Mutating a nanobody against acyl carrier protein

The target is acyl carrier protein from Actinomycetes.

Target sequence: MPESTTGLRERVTGIISDQFDVPSERIRPEATFADLDLDSLALIELAAVLEEELDVQVTDQSVTMNDTLGKVLELLEAKGAAS

Starting nanobody, numbered sequentially along the chain: QVQLQESGGGLVQPGGSLRLSCAASGSIYSNDLMGWYRQAPGKQREPVAISLKGDRTHYAEPVKGRFTISRDNAQNKVYLQMNSLKPEDTAVYYCWLLNLRYRERSWGQGTQVTVSS

This is the structural model for those sequences.
Amino acid sequence: MPESTTGLRERVTGIISDQFDVPSERIRPEATFADLDLDSLALIELAAVLEEELDVQVTDQSVTMNDTLGKVLELLEAKGAAS
Amino acid sequence: QVQLQESGGGLVQPGGSLRLSCAASGSIYSNDLMGWYRQAPGKQREPVAISLKGDRTHYAEPVKGRFTISRDNAQNKVYLQMNSLKPEDTAVYYCWLLNLRYRERSWGQGTQVTVSS
Repeated sequence: MPESTTGLRERVTGIISDQFDVPSERIRPEATFADLDLDSLALIELAAVLEEELDVQVTDQSVTMNDTLGKVLELLEAKGAAS
Repeated sequence: QVQLQESGGGLVQPGGSLRLSCAASGSIYSNDLMGWYRQAPGKQREPVAISLKGDRTHYAEPVKGRFTISRDNAQNKVYLQMNSLKPEDTAVYYCWLLNLRYRERSWGQGTQVTVSS
């Protein structure tokens, strides 16, 4: 069966790539948001877009530029599993 | 397209206060992000204060306890009350809005805040 994390990762990667013009090959689970040249405003924007697109509440989470994409994917999966 | 216009900047002494206002024209949704960022000469822009849906707010660490963002959705305005100003608060302050439905950003033209003796 397809993994929901794989589909989620692909969807989040697309949002980051489209919203911030980041090449998809740079958007990896181990990359920090600082590695992707995203600042604190970009993170707040990303969280808000993810809430709207994925119908989950993310902006109440503490995510910094030193956190990884993998952490965000874990938070989103936990929020989706709780619905 | 939303247009944003800031006002209220100026020169103030350390310890002083200013209140910035930002008026938006065009269609605004209650879940849009509105807020303030600033850019000092030679530095990257940084977020200052963000107003989100449901009275939620975020503040940059250097301004917590000193700055207060408020939002009047009925009048399409956002405000930044800046107290206990310090020289390091000197920057151009920009109002911004993110429309979440269309993922469109709008920025104002900026208002200068200078904190100096």

All structures and binding changes here are computed predictions, not measurements.

1. Leucine 33 to isoleucine in CDR1 and leucine 98 to histidine in CDR3, versus the starting nanobody: the mutant is predicted to bind much tighter. The pose shifts, and Ile33 keeps target Ala48 while trading Ile44 for Glu45. Leu98 only rested against target Glu45, whereas His98 hydrogen-bonds to Glu45 and Gln19 and lies against Phe20. A polar ring plausibly suits this mixed patch, though the mutations share the credit. Binder Tyr37 also gains a hydrogen bond to target Asp39. This becomes the parent sequence.

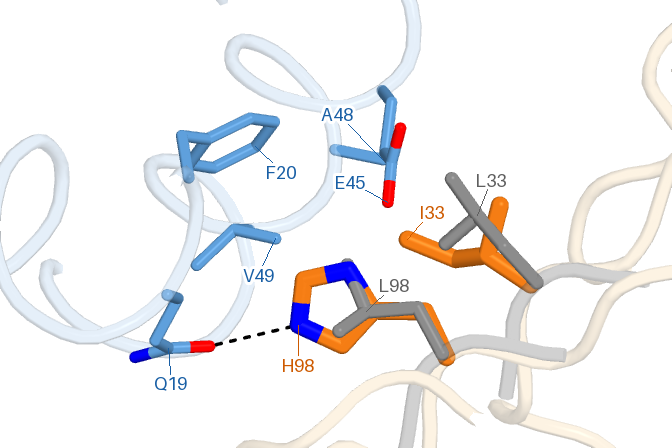
Leucine 98 to histidine and leucine 33 to isoleucine near target Gln19, Phe20, Glu45 and Ala48, with old side chains gray and overlaid on the new pose, new ones orange and target residues blue. In every panel, a dashed line is a polar contact in that particular model; a bond that most other predictions lack is treated as absent in the text.

2. Isoleucine 33 to glutamate with leucine 100 to phenylalanine in CDR3: a much worse predicted binder. No reliable pose emerges. Ile33 lay against target Glu45, which might repel a glutamate, and Leu100 against Val49 and Glu52, where a ring might not fit.

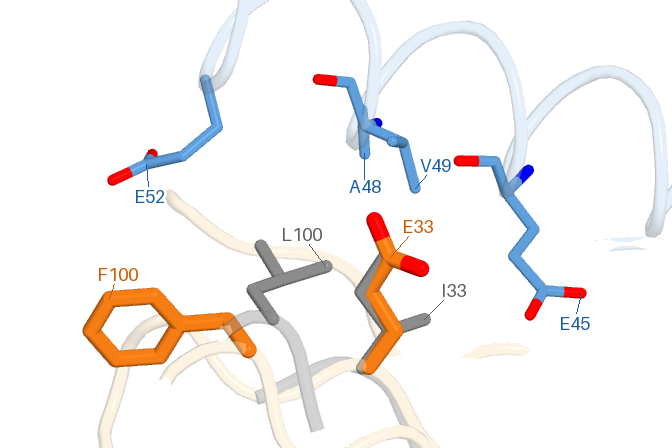
Isoleucine 33 to glutamate and leucine 100 to phenylalanine, overlaid on the parent pose near target Glu45 and Val49.

3. Applied to the parent sequence, asparagine 31 to histidine in CDR1, with isoleucine 50 to leucine, leucine 52 to valine and histidine 58 to isoleucine in CDR2, strongly disfavors predicted binding. Position 31 loses its hydrogen bond to target Glu52, Leu50 leaves Leu41 and Glu45 for Ile44, and Ile58 only grazes Ile44. Side-chain shape seems to matter alongside hydrophobicity.

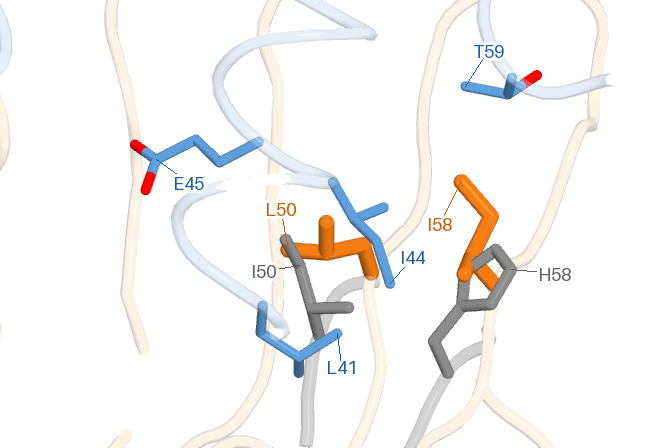
Isoleucine 50 to leucine and histidine 58 to isoleucine near target Leu41, Ile44 and Glu45.

4. For leucine 100 to isoleucine with glutamate 104 to serine in CDR3, the predicted binding outlook is positive. Ile100 keeps target Val49 and Glu52, Ser104 brushes Gln19, and binder His98 now reaches Val49. Removing a negative charge near an acidic surface may help, as may isoleucine's shape. This is the new parent sequence.

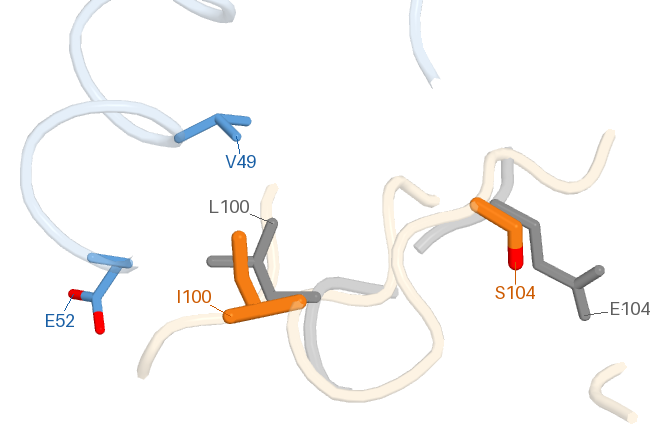
Leucine 100 to isoleucine and glutamate 104 to serine, with target Val49 and Glu52.

5. Arginine 56 to glutamate in CDR2 with histidine 98 to alanine may render the binder far less potent, by prediction. Alanine gives up the hydrogen bonds to target Gln19 and Glu45 and the contacts with Phe20 and Val49. Arg56 only skimmed target Glu51, so losing the histidine looks the likelier cause.

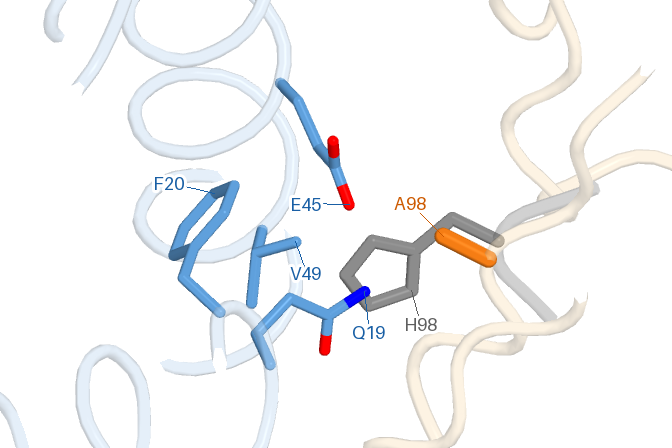
Histidine 98 to alanine near target Gln19, Phe20, Glu45 and Val49.

6. Now isoleucine 50 to valine, lysine 53 to alanine in CDR2, histidine 58 to asparagine and arginine 105 to methionine in CDR3: the mutant is predicted to bind far more weakly. Its placement is uncertain, but neutral side chains cannot replace the salt bridges from Lys53 to target Glu52 and from Arg105 to target Glu45.

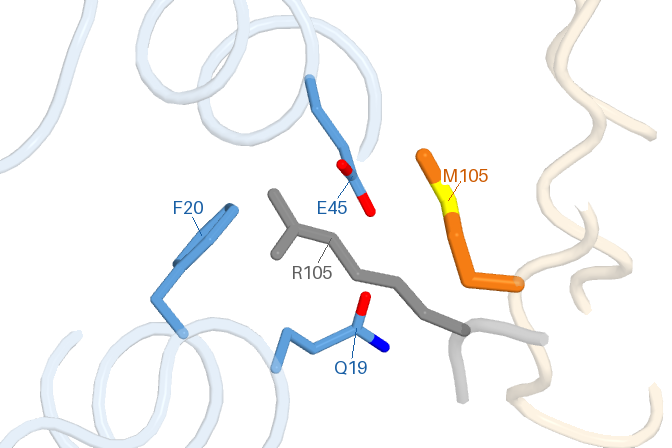
Arginine 105 to methionine near target Gln19, Phe20 and Glu45.

7. Asparagine 31 to threonine with isoleucine 50 to glycine: a much poorer binder in the prediction. Thr31 touches target Glu52 without the hydrogen bond. Ile50 covered target Leu41, Ile44 and Glu45, while glycine hardly reaches Leu41, probably leaving a hollow.

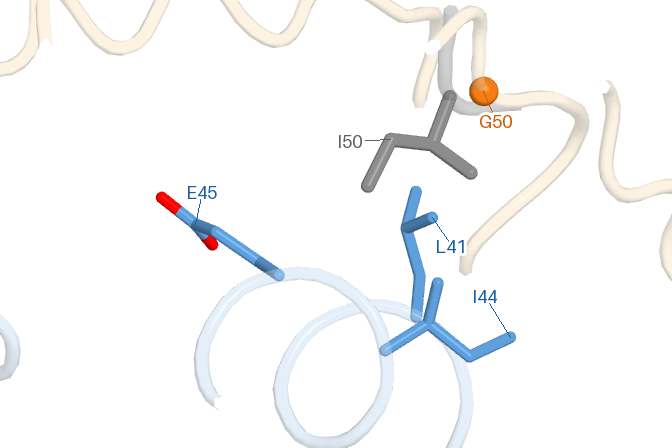
Isoleucine 50 to glycine near target Leu41, Ile44 and Glu45.

8. Together, isoleucine 33 to valine, leucine 52 to valine, histidine 98 to asparagine and arginine 105 to glycine weigh heavily against predicted binding. The complex cannot be modelled with confidence. Every side chain shrinks, and those at 33, 98 and 105 all met target Glu45, so that site may be left poorly covered.

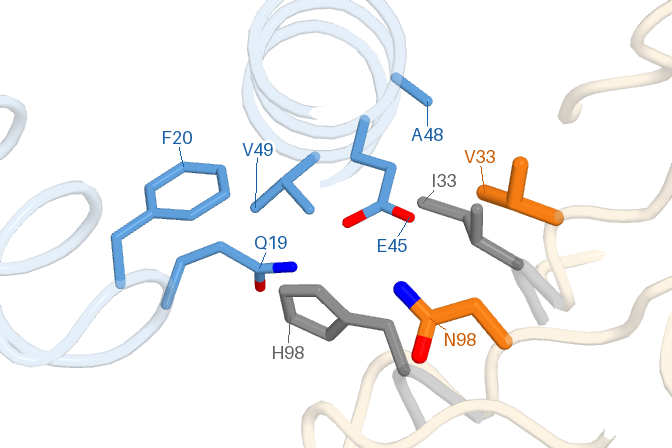
Histidine 98 to asparagine and isoleucine 33 to valine near target Gln19, Glu45 and Ala48.

9. For asparagine 31 to histidine with arginine 103 to histidine in CDR3, the computed outlook is negative. His31 lacks the hydrogen bond to target Glu52. Arg103 lay along target Gln19 and formed a salt bridge with Glu53, while the shorter, mostly neutral His103 offers only a hydrogen bond to Glu53.

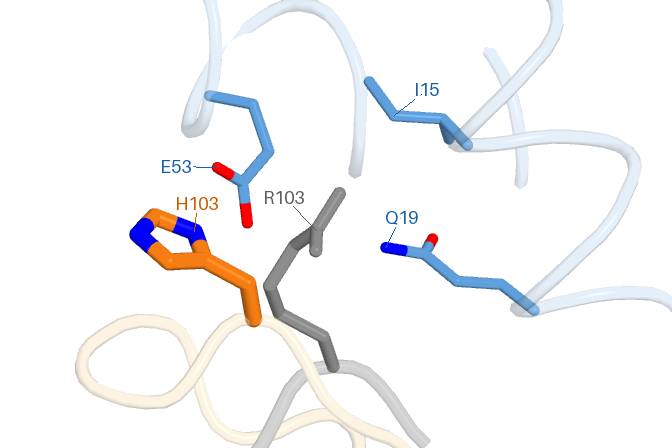
Arginine 103 to histidine near target Ile15, Gln19 and Glu53.

10. Tyrosine 29 to serine in CDR1, isoleucine 33 to leucine, histidine 98 to phenylalanine and isoleucine 100 to leucine are expected to make the binder far less potent. Phe98 still meets target Glu45 and Val49, but its ring cannot make histidine's hydrogen bonds. The pose shifts, Leu33 slips from target Glu45 to Ile44, and binder Asn31 and Tyr37 lose their hydrogen bonds.

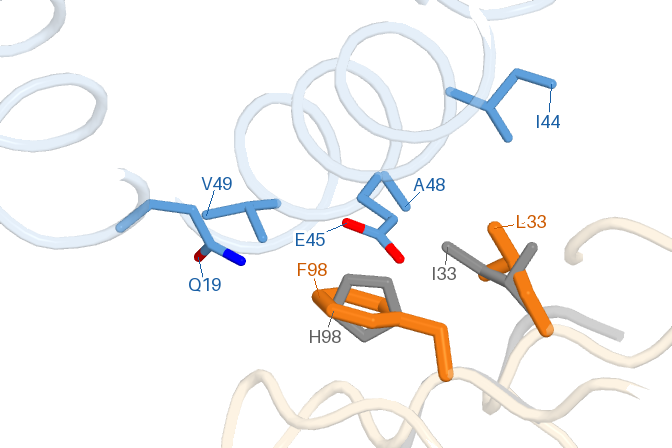
Histidine 98 to phenylalanine and isoleucine 33 to leucine near target Gln19, Ile44 and Glu45, with the parent overlaid on the new pose.

11. Next, isoleucine 33 to threonine, leucine 52 to phenylalanine, isoleucine 100 to lysine and arginine 105 to tyrosine, versus the parent sequence: predicted binding is weaker. The nanobody docks differently. Thr33 and Tyr105 hydrogen-bond to target Glu45, and Lys100 leaves Val49 for Gln19. The new bonds apparently do not repay the lost arrangement, including Arg105's salt bridge.

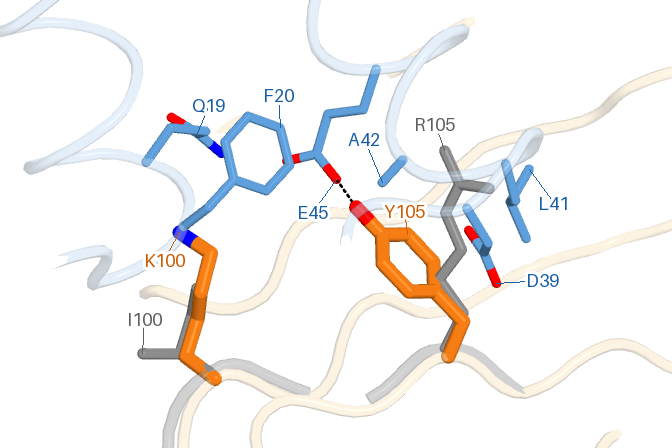
Arginine 105 to tyrosine and isoleucine 100 to lysine near target Gln19, Leu41 and Glu45, with the parent overlaid on the new pose.

12. Leucine 52 to isoleucine with tyrosine 59 to arginine in CDR2: a worse predicted binder. Position 52 moves from target Ile44 to the smaller Ala48, and binder His98 loses target Val49, suggesting a looser fit. Position 59 only grazes target Leu41 either way.

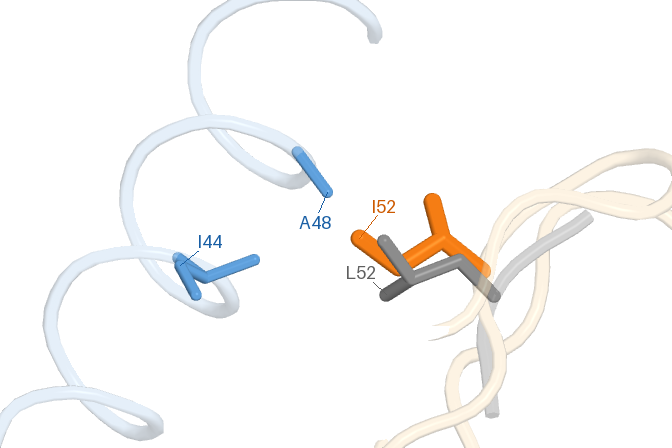
Leucine 52 to isoleucine near target Ile44 and Ala48.

13. Applied to the parent sequence, tryptophan 96 to arginine in CDR3 with isoleucine 100 to asparagine strongly disfavors modelled binding. Arg96 forms a salt bridge with target Glu45, where tryptophan simply rested, but the whole pose differs, and Asn100 leaves Val49 and Glu52 for Phe20. Losing hydrophobic side chains may outweigh the new charge pair.

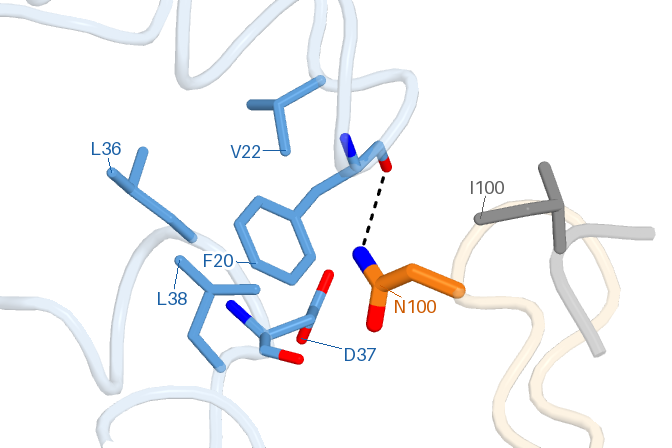
Isoleucine 100 to asparagine near target Phe20, Val22 and Leu36, with the parent overlaid on the new pose.

14. For asparagine 31 to serine, isoleucine 100 to leucine, serine 104 to tyrosine and arginine 105 to methionine, the predicted outlook is strongly negative. Ser31 scarcely reaches target Glu52, Leu100 loses Val49, and neither Tyr104 nor Met105 holds a steady contact. Arginine's hold on target Phe20 and Glu45 is gone.

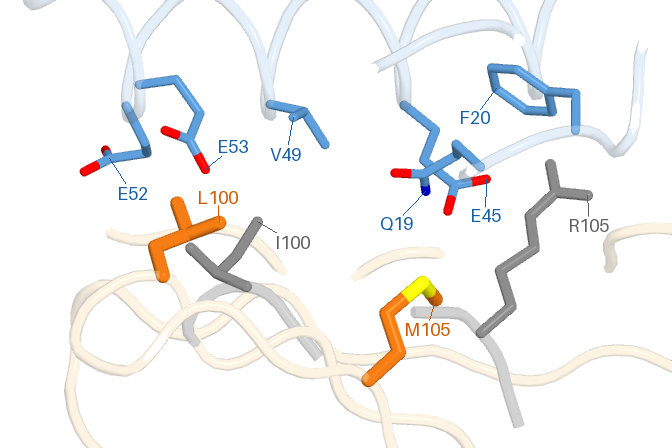
Isoleucine 100 to leucine and arginine 105 to methionine near target Phe20, Glu45, Val49 and Glu52.

15. Asparagine 31 to lysine, isoleucine 33 to leucine, isoleucine 100 to leucine and arginine 105 to asparagine may make the binder much less potent, as computed. There is no dependable pose to explain this, although Asn105 lacks the charge that paired with target Glu45.

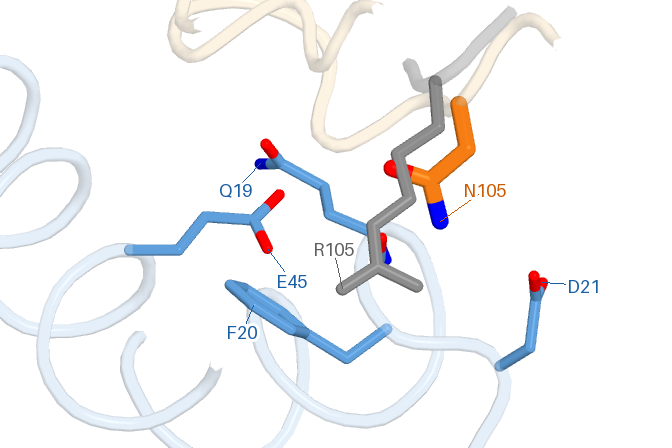
Arginine 105 to asparagine, overlaid on the parent pose near target Phe20 and Glu45.

16. With histidine 98 to tyrosine and arginine 103 to asparagine, the mutant is predicted to bind much more weakly. The longer Tyr98 hydrogen-bonds to target Glu53 instead of Gln19 and Glu45, while Asn103 loses the Glu53 salt bridge. Hydrogen bonding at 98 seems to need the right partners.

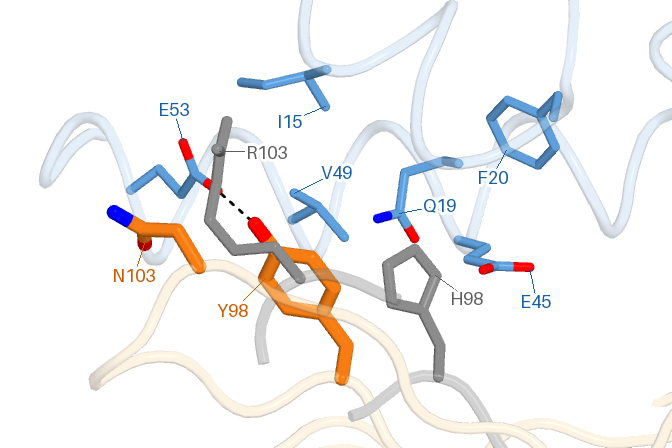
Histidine 98 to tyrosine and arginine 103 to asparagine near target Gln19, Glu45 and Glu53.

17. Isoleucine 50 to leucine, arginine 56 to lysine, tyrosine 59 to aspartate and histidine 98 to tyrosine: a far worse predicted binder. Leu50 keeps its partners, and positions 56 and 59 make little contact before or after. Tyr98 again swaps target Gln19 and Glu45 for Glu53, and the pose shifts, parting binder Asn31 from target Glu52.

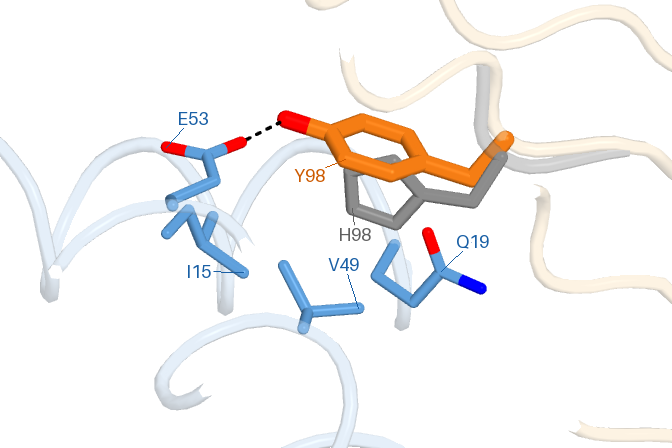
Histidine 98 to tyrosine near target Gln19, Val49 and Glu53, with the parent overlaid on the new pose.

18. Applied to the parent sequence, tyrosine 29 to serine, lysine 53 to arginine, histidine 58 to aspartate and serine 104 to arginine favor predicted binding. Arg53 keeps the salt bridge to target Glu52 and also lies against that residue. Asp58 still touches target Ile44, Arg104 brushes Gln19, and position 29 has no steady partner. Such small contact changes do not fully explain the gain. All four mutations enter the parent sequence.

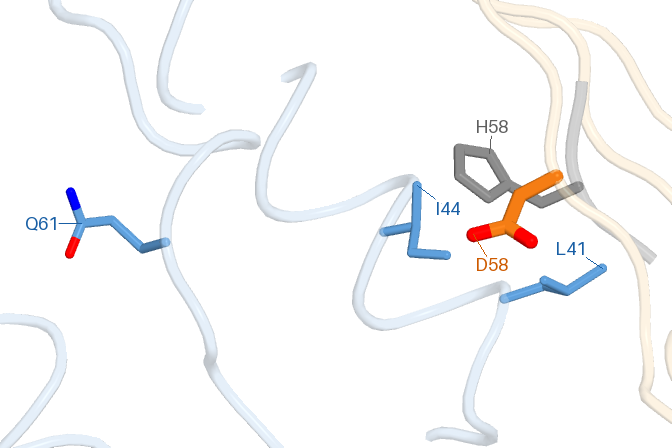
Histidine 58 to aspartate near target Leu41, Ile44 and Gln61.

19. For isoleucine 50 to tyrosine, leucine 52 to isoleucine, arginine 103 to threonine and arginine 105 to glycine, the computed outlook is strongly negative. No trustworthy pose is found. Tyrosine may crowd target Leu41 and Ile44, and the arginines that paired with Glu53 and Glu45 are gone.

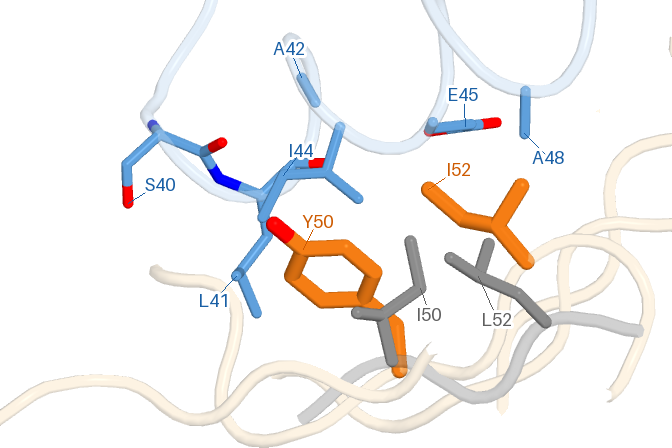
Isoleucine 50 to tyrosine and leucine 52 to isoleucine, overlaid on the parent pose near target Leu41, Ile44 and Ala48.

The best design is mutant 18, which builds on mutants 1 and 4. It is predicted to bind far better than the start, with moderate confidence in the interface.

Final sequence: QVQLQESGGGLVQPGGSLRLSCAASGSISSNDIMGWYRQAPGKQREPVAISLRGDRTDYAEPVKGRFTISRDNAQNKVYLQMNSLKPEDTAVYYCWLHNIRYRRRSWGQGTQVTVSS

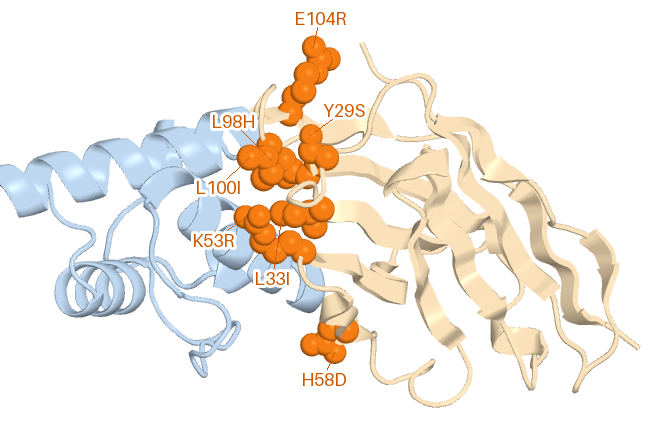
The final complex, with the target pale blue, the binder pale orange and side chains that differ from the start as orange spheres.

So what does this target want? Every mutant combines mutations, so the preferences at single positions are inferences. The predictions favor histidine at binder position 98, hydrogen-bonded to target Gln19 and Glu45. They favor isoleucines at 33, 50 and 100 and leucine at 52, covering the helical face formed by target Leu41, Ile44, Glu45, Ala48 and Val49, with binder Trp96 against Glu45.

Around that core, they favor binder arginines at 53, 56, 103 and 105, paired with target Glu52, Glu51, Glu53 and Glu45 respectively. Binder Asn31 and Tyr37 add hydrogen bonds to target Glu52 and Asp39, while positions 29, 58 and 104 look more tolerant. The predictions argue against replacing His98, removing the charges at 103 and 105, putting an acid at 33, or changing the size or branching of the core's hydrophobic side chains.